# Reading an interface: a minibinder against archease

The target is an archaeal archease: MDYEFLDITSDVMFRAYGANEAELFINAGRAMFSVICEIESVKPEKTVEITVSAEGVEELLFEWLSRLLTESEIEEIFFSEFLVDEIREKDGQHTLKGRALGEDASVEKGGTLVKGVTYYSFKIEEKEDMLVATVTLDI

The starting design is an 84-residue minibinder: PNYIVMWINMNGVKVKLELKDGKITVEVEAEGDPALEEEVRSLFEQIVKEAEEENGGEPLDIRTFFKLFRPMLKLLKAIIRRHQ

Predicted structure:
Amino acid sequence: MDYEFLDITSDVMFRAYGANEAELFINAGRAMFSVICEIESVKPEKTVEITVSAEGVEELLFEWLSRLLTESEIEEIFFSEFLVDEIREKDGQHTLKGRALGEDASVEKGGTLVKGVTYYSFKIEEKEDMLVATVTLDI
Amino acid sequence: PNYIVMWINMNGVKVKLELKDGKITVEVEAEGDPALEEEVRSLFEQIVKEAEEENGGEPLDIRTFFKLFRPMLKLLKAIIRRHQ
């Protein structure tokens, strides 16, 4: 045998909590960006408006986090503050309108490339009157 | 709220970092490599202890958790690179 392929993986899984869906989504965004950048030093000076839709709350969270990542990459902004202005349900469709606030990305405040949000072990549960999201990031 | 938990899985090293009740705890598993496991655990626990001292013994919060996470991730990468 002249060579072999090794299976090497790197990921970060987090669990975020909220008393309601909006708080949960905000806290999940903060958790993800704490992996991406030095979130406590990122100034919330630029605003990006976000609208995502999905057929369920779990899917909506996935779309929210994925859109935050995509917008951060496209706009070259690190986000540190997240606002959920509205979550509306109509005919089984959930729509979130929110905002992400941050500053232009810099080498000094960055570090970990997040390649994507994954569906691995992705879920929302209710525990002791709190919503709990489990999310895995591919790094 | 002051609850968060993160699991880092990197090249067979698994680290759990949890903020609960004002305390940050560290759990490390590196199956088959107890020396690596202890090295990672010891360094991460030292980082948490230094943060507790810097905070004057007051309960730690989510801001502190986020401040510590990035240095810990960078340190883990460096330790693993050395062991390859």
């Amino acid at each position: 045998m002249d060579y072999e392929f090794l299976d090497i993986t790197s990921d970060v899984m987090f669990r975020a909590y909220g008393a309601n869906e909006a708080e949960l989504f905000i806290n999940a965004g903060r958790a993800m960006f704490s992996v991406i950048c030095e979130i406590e030093s990122v100034k919330p000076e630029k605003t990006v408006e976000i609208t995502v839709s999905a057929e369920g709350v779990e899917e909506l969270l996935f779309e929210w986090l994925s859109r935050l990542l995509t917008e951060s990459e496209i706009e070259e902004i690190f986000f540190s503050e997240f606002l959920v202005d509205e979550i509306r349900e109509k005919d089984g469709q959930h729509t979130l309108k929110g905002r992400a606030l941050g500053e232009d990305a810099s080498v000094e405040k960055g570090g970990t490339l997040v390649k994507g949000v994954t569906y691995y072990s992705f879920k929302i549960e209710e525990k002791e009157d709190m919503l709990v999201a489990t999310v895995t990031l591919d790094i | 709220p002051n609850y968060i938990v993160m699991w880092i899985n990197m090249n067979g090293v698994k680290v759990k970092l949890e903020l609960k009740d004002g305390k940050i705890t560290v759990e490390v598993e590196a199956e088959g490599d107890p020396a690596l496991e202890e090295e990672v655990r010891s360094l991460f626990e030292q980082i948490v202890k230094e943060a507790e001292e810097e905070n004057g013994g007051e309960p730690l919060d989510i801001r502190t958790f986020f401040k510590l996470f990035r240095p810990m991730l960078k340190l883990l990468k460096a330790i693993i690179r050395r062991h390859q």

At the site, the binder's first strand pairs with a target strand through backbone hydrogen bonds to Asp11, Met13 and Arg15. The binder's second helix rests against target residues from Arg30 to Glu40 and reaches the loop around Thr112. All structures and binding outcomes here are computed predictions rather than measurements.

Each mutant is made from, and compared with, the best design so far, called the baseline. Substitutions are always in the binder.

## 1. Pro1 to Tyr and Leu73 to Thr

What is the net effect of changing Pro1 to Tyr and Leu73 to Thr? A predicted loss in binding, so the baseline stays.

Terminal Pro1 grazes target Glu23 and Met130, while Leu73, in the second helix, rests on target Thr112. The mutant cannot be placed reliably. Smaller, polar threonine may give up useful packing, but either substitution could be responsible.

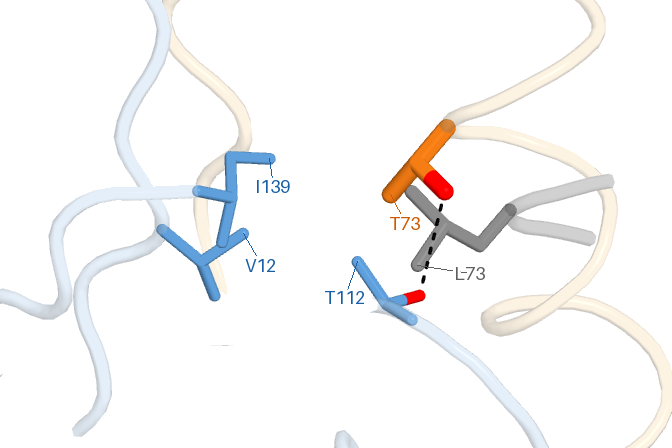
Leu73 to Thr near target Val12, Thr112 and Ile139, with the old side chain gray, the new one orange and target residues blue. The close-ups each come from a single predicted structure, whose polar contacts are dashed; some don't hold up in repeat predictions, and the text doesn't count them.

## 2. Ile8 to Tyr

What happens if we change binder Ile8 to Tyr? Predicted binding gets far weaker, and isoleucine stays.

This first-strand residue sits against target Val12. With tyrosine, no dependable binding arrangement emerges, which suggests that the space does not suit a bulky ring with a polar tip.

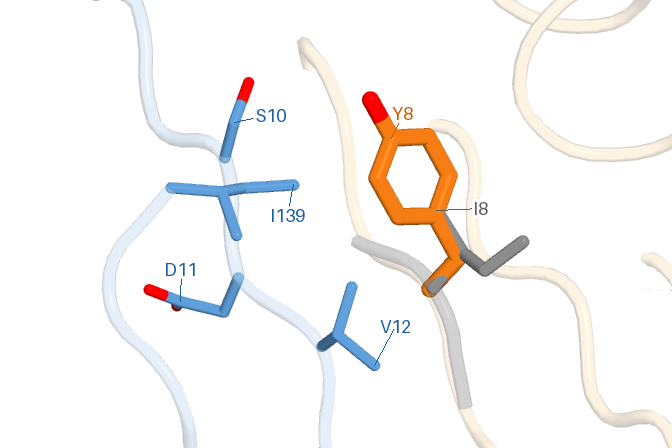
Binder Ile8 to Tyr, with target Ser10, Asp11, Val12 and Ile139.

## 3. Pro1 to Ser

Would Pro1 to Ser disrupt binding? No, predicted binding looks about the same, and the baseline is retained.

Proline brushes target Glu23 and Met130, whereas serine makes no lasting contact. Those light touches seem to contribute little in this baseline.

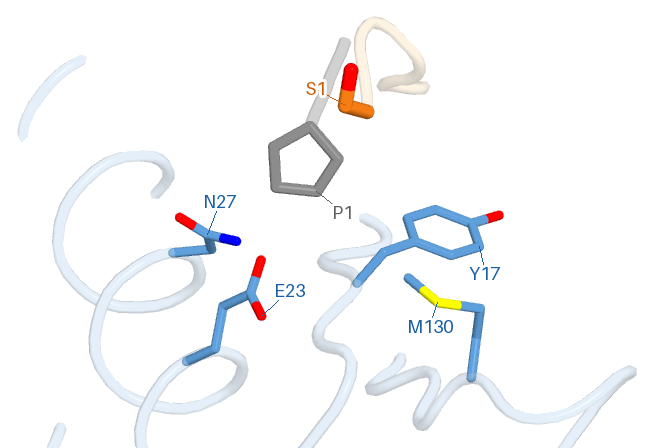
Pro1 to Ser, with target Tyr17, Glu23, Asn27 and Met130.

## 4. Ile4 to Val and Asn9 to Glu

What do Ile4 to Val and Asn9 to Glu do to binding? They severely impair it in the prediction, and neither is kept.

In the first strand, Ile4 lightly touches target Arg15 and Ala31, and Asn9 pairs with the backbone of target Asp11. The mutant's placement is uncertain. Glutamate might be repelled by Asp11, but its effect cannot be separated from the shortening of residue 4.

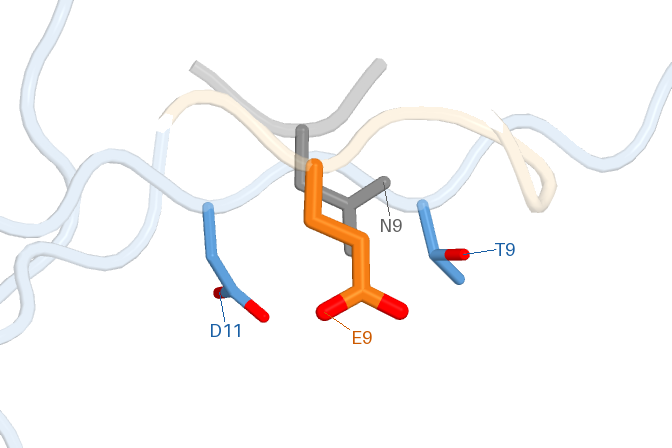
Asn9 to Glu, with target Thr9 and Asp11.

## 5. Val5 to Glu and Arg81 to Leu

How would you characterise binding with Val5 to Glu and Arg81 to Leu? It is predicted to improve, and this mutant becomes the baseline.

Val5 meets target Arg15 through the strand backbone, while Glu5 offers it an opposite charge and forms a salt bridge. In the second helix, Arg81 has no steady partner, but Leu81 makes hydrophobic contact with target Ile8. Either substitution could explain the gain.

Elsewhere, binder Met10 gains contact with target Ile8 and Ser10, while binder Ile8 loosens from target Val12 and binder Arg63 loses its salt bridge to target Glu40.

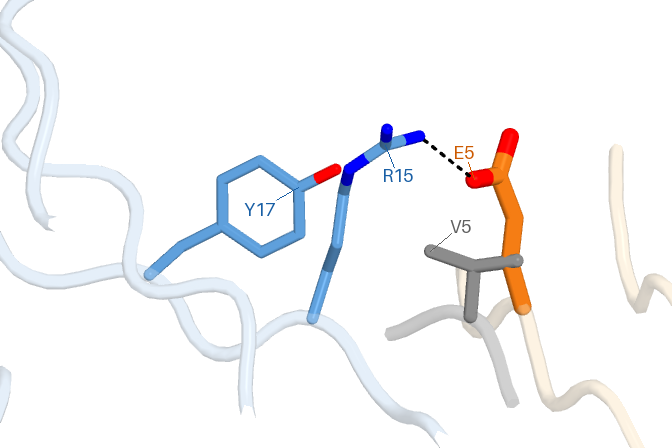
Val5 to Glu, with target Arg15 and Tyr17.

## 6. Glu5 to Val and Asn9 to Glu

Do Glu5 to Val and Asn9 to Glu leave binding unchanged? No, predicted binding goes down, so the baseline stands.

Valine gives up the salt bridge to target Arg15 and only skims that strand. Glu9 preserves the backbone bond to target Asp11, but binder Arg70 loses a salt bridge to target Glu40. The result fits a useful role for Glu5 without isolating it.

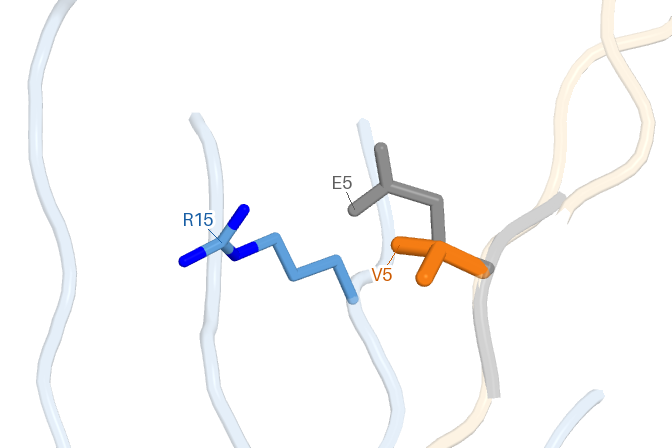
Glu5 to Val, with target Arg15.

## 7. Ile8 to Arg

What is the net effect of changing binder Ile8 to Arg? A large loss in predicted binding, so the substitution is dropped.

Isoleucine now only grazes target Asp11 and Val12, yet arginine leaves no reliable complex. A long, charged side chain may be hard to accommodate beside the valine, or may disturb the binder's own fold.

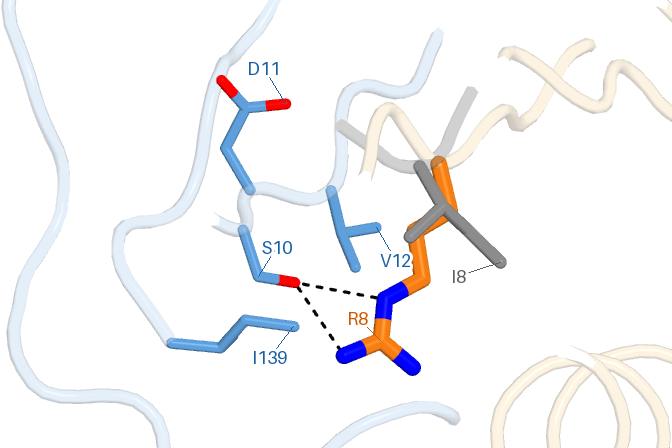
Binder Ile8 to Arg, with target Ser10, Asp11, Val12 and Ile139.

## 8. Ile8 to Lys

What happens if we go with binder Ile8 to Lys? Modelled binding gets far weaker, and isoleucine remains.

The light contacts with target Asp11 and Val12 again give way to an uncertain placement. Tyrosine, arginine and lysine are all longer and more polar than isoleucine, suggesting a need for a compact hydrophobic residue.

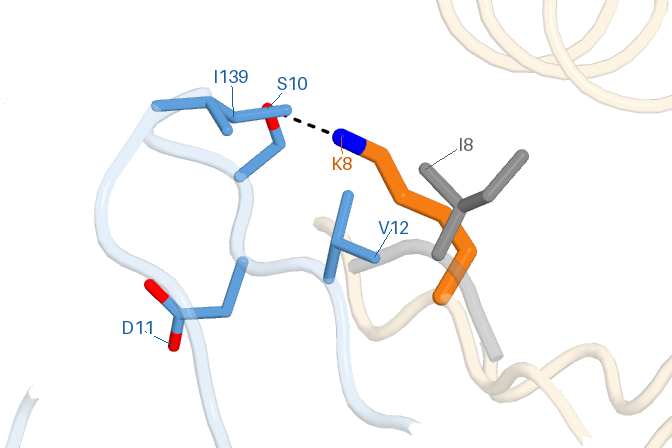
Binder Ile8 to Lys, with target Ser10, Asp11, Val12 and Ile139.

## 9. Tyr3 to Arg

Would Tyr3 to Arg disrupt binding? No, it enhances predicted binding and joins the baseline.

In the loop before the first strand, Tyr3 lies against target Tyr17. Arginine keeps that contact and adds a hydrogen bond, which plausibly helps. Binder Glu5 also bonds to Tyr17, and binder Pro1 and Ile4 settle against target Glu23 and Ala31, respectively. The gain comes despite binder Arg70 losing bonds to target Ser34, Cys37 and Glu40.

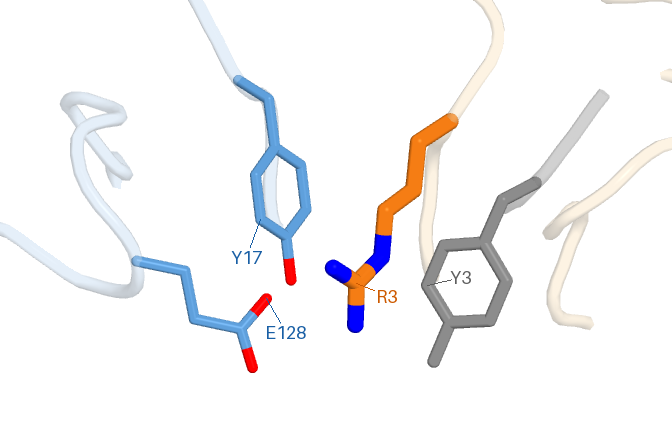
Tyr3 to Arg, with target Tyr17 and Glu128.

## 10. Pro1 to Arg and Asn9 to Glu

What do Pro1 to Arg and Asn9 to Glu do to binding? They are predicted to impair it greatly, and both are discarded.

Pro1 now nestles against target Tyr17, Gly18, Glu23 and Met130, while Asn9 pairs with target Asp11. The mutant has no trustworthy placement. Every mutant containing Glu9 fares worse, consistent with repulsion from Asp11, but each carries a second substitution.

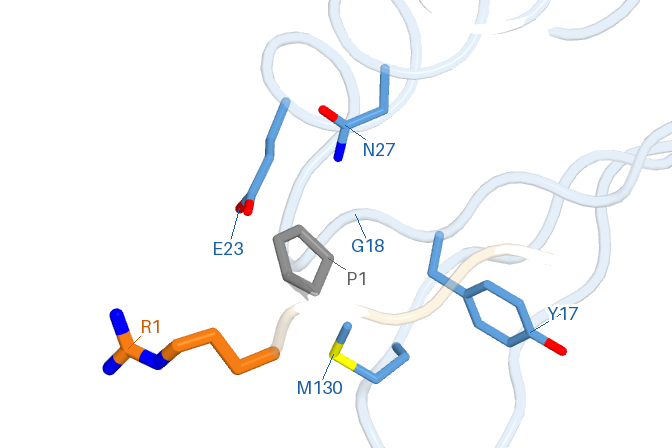
Pro1 to Arg, with target Tyr17, Gly18, Glu23, Asn27 and Met130.

## 11. Leu73 to Lys

How would you characterise the outcome of Leu73 to Lys? Computed binding is severely impaired, so leucine stays.

Leucine lightly touches target Ile139. Lysine instead contacts target Thr112 and hydrogen-bonds to it, but binder Met6, Phe66 and Arg70 lose contacts with target Ala31, Glu40 and Val35, respectively. The new bond may not repay the cost of putting a charge in nonpolar surroundings.

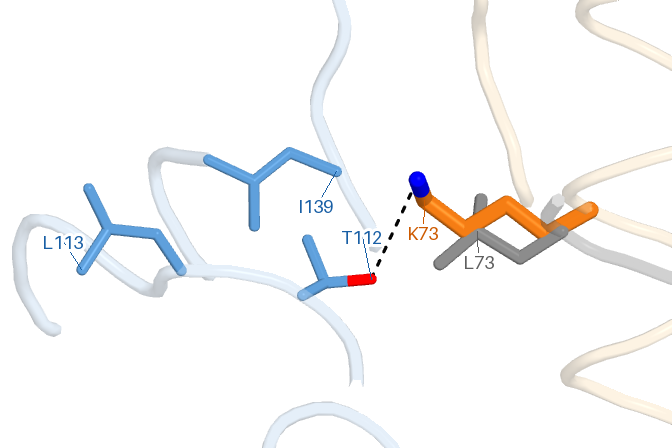
Leu73 to Lys, with target Thr112, Leu113 and Ile139.

## 12. Lys77 to Arg

Does Lys77 to Arg leave binding unchanged? No, predicted binding goes up, and Arg77 is carried forward.

Both side chains reach from the second helix to target Ile8. Binder Met6 gains contact with target Val35, while binder Phe66 loses target Glu40. Arginine's broad, flat tip may cover the isoleucine better, though the contacts do not clearly explain the gain.

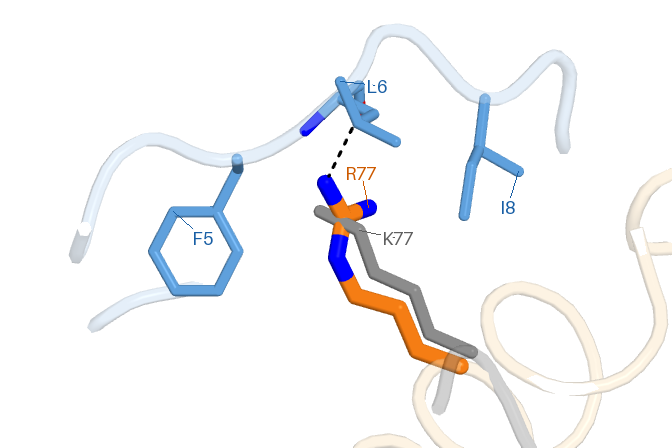
Lys77 to Arg, with target Phe5, Leu6 and Ile8.

## 13. Arg63 to Asn

What is the net effect of Arg63 to Asn? A predicted gain in binding, giving a new baseline.

This second-helix position trades a salt bridge with target Glu40, present again in the baseline, for a hydrogen bond to target Arg30. Binder Arg70 takes over Glu40 and bonds to the backbone of target Ser34 and Cys37, releasing Val35, Gly110 and Thr112. A short, neutral residue probably suits the positive Arg30 nearby and leaves Glu40 free for Arg70.

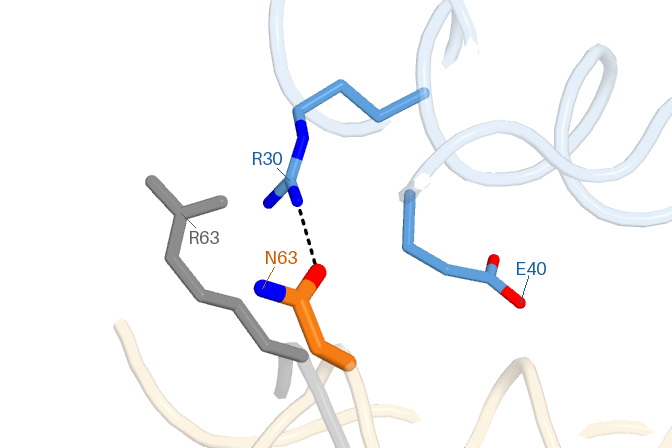
Arg63 to Asn, with target Arg30 and Glu40.

## 14. Ser42 to Asp

What happens if we go with Ser42 to Asp? Predicted binding is roughly unchanged, and serine stays.

Neither residue at this first-helix position makes steady contact with the target, so the added charge probably has little to act on.

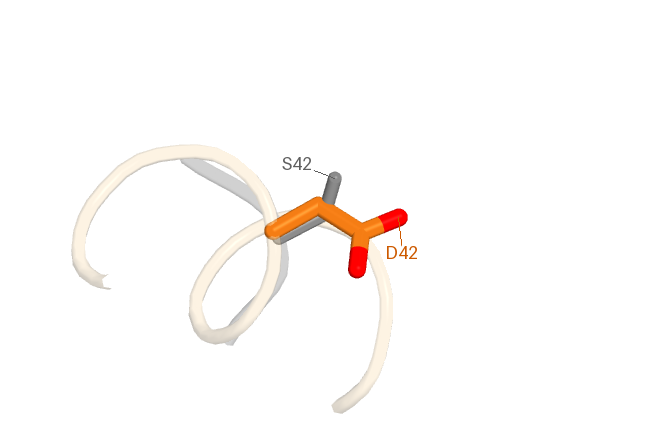
Ser42 to Asp, with no target residue close enough to draw.

## 15. Glu31 to Pro

Would Glu31 to Pro disrupt binding? No, modelled binding looks undisturbed, and the baseline is retained.

This binder loop position has no lasting target contact before or after. The loop apparently tolerates both the lost charge and proline's restricted backbone.

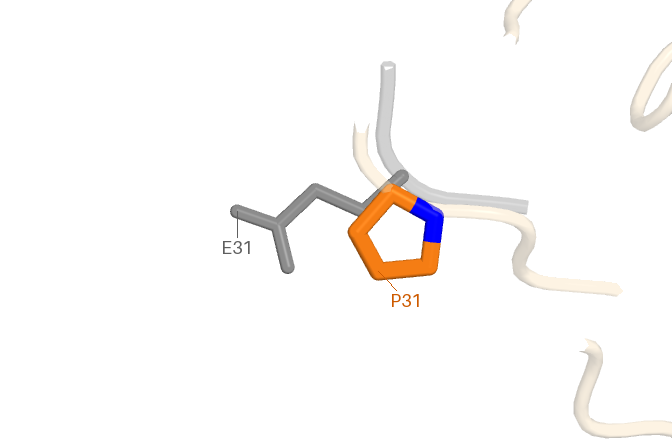
Glu31 to Pro, with no target residue near enough to show.

## 16. Trp7 to Phe

What does Trp7 to Phe do to binding? It impairs predicted binding, so tryptophan stays.

Phenylalanine keeps the strand's backbone bond to target Met13 and still lies against Met13 and Arg15, but no longer reaches Phe14. Binder Arg3 loses its hydrogen bond to target Tyr17, and binder Met6 and Phe69 lose packing, although Phe66 and Arg70 gain contacts. The larger ring may help seat the whole strand.

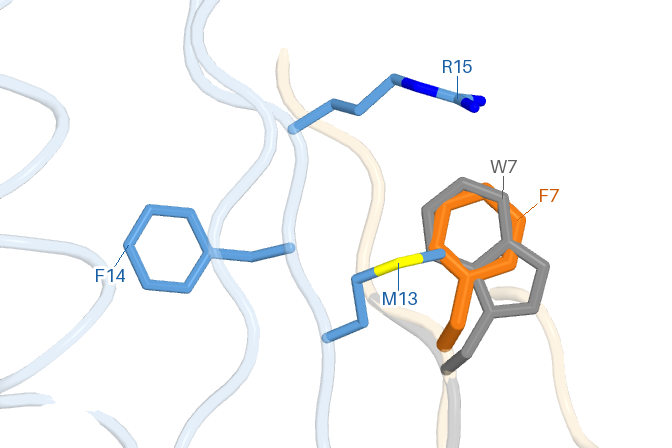
Trp7 to Phe, with target Met13, Phe14 and Arg15.

## What this target wants

The best design combines Tyr3 to Arg, Val5 to Glu, Arg63 to Asn, Lys77 to Arg and Arg81 to Leu. It is predicted to bind far better than the start, with a confidently modelled interface.

Its sequence is: PNRIEMWINMNGVKVKLELKDGKITVEVEAEGDPALEEEVRSLFEQIVKEAEEENGGEPLDINTFFKLFRPMLKLLRAIILRHQ

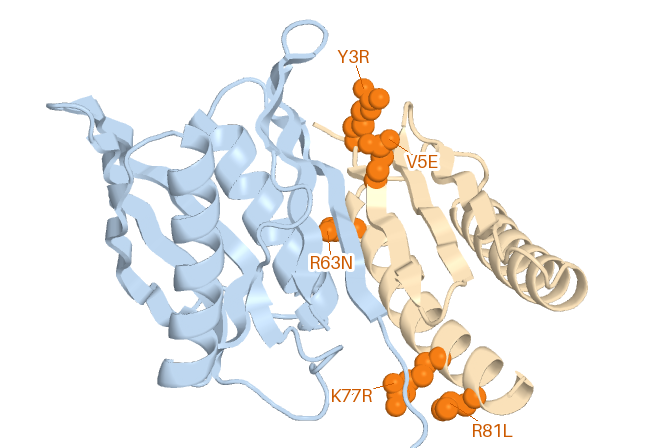
The final complex, with the target pale blue, the binder pale orange and side chains that differ from the start as orange spheres.

The predictions favor a binder strand paired with target Asp11, Met13 and Arg15, carrying a large aromatic at position 7 and a compact hydrophobic residue at 8. Arginine at 3 engages target Tyr17, and glutamate at 5 complements target Arg15.

Along the second helix, they favor a short, neutral hydrogen-bonding residue at 63, with binder Arg70 meeting target Glu40. Binder Phe66, Phe69 and Leu73 supply packing, while Arg77 and Leu81 cover target Ile8. The benefits of Glu5 and Leu81 are seen only together.

The predictions argue against long or bulky polar residues at binder position 8, lysine at 73 and a smaller ring at 7. Glutamate at 9 and threonine at 73 also deserve caution, although neither is tested alone.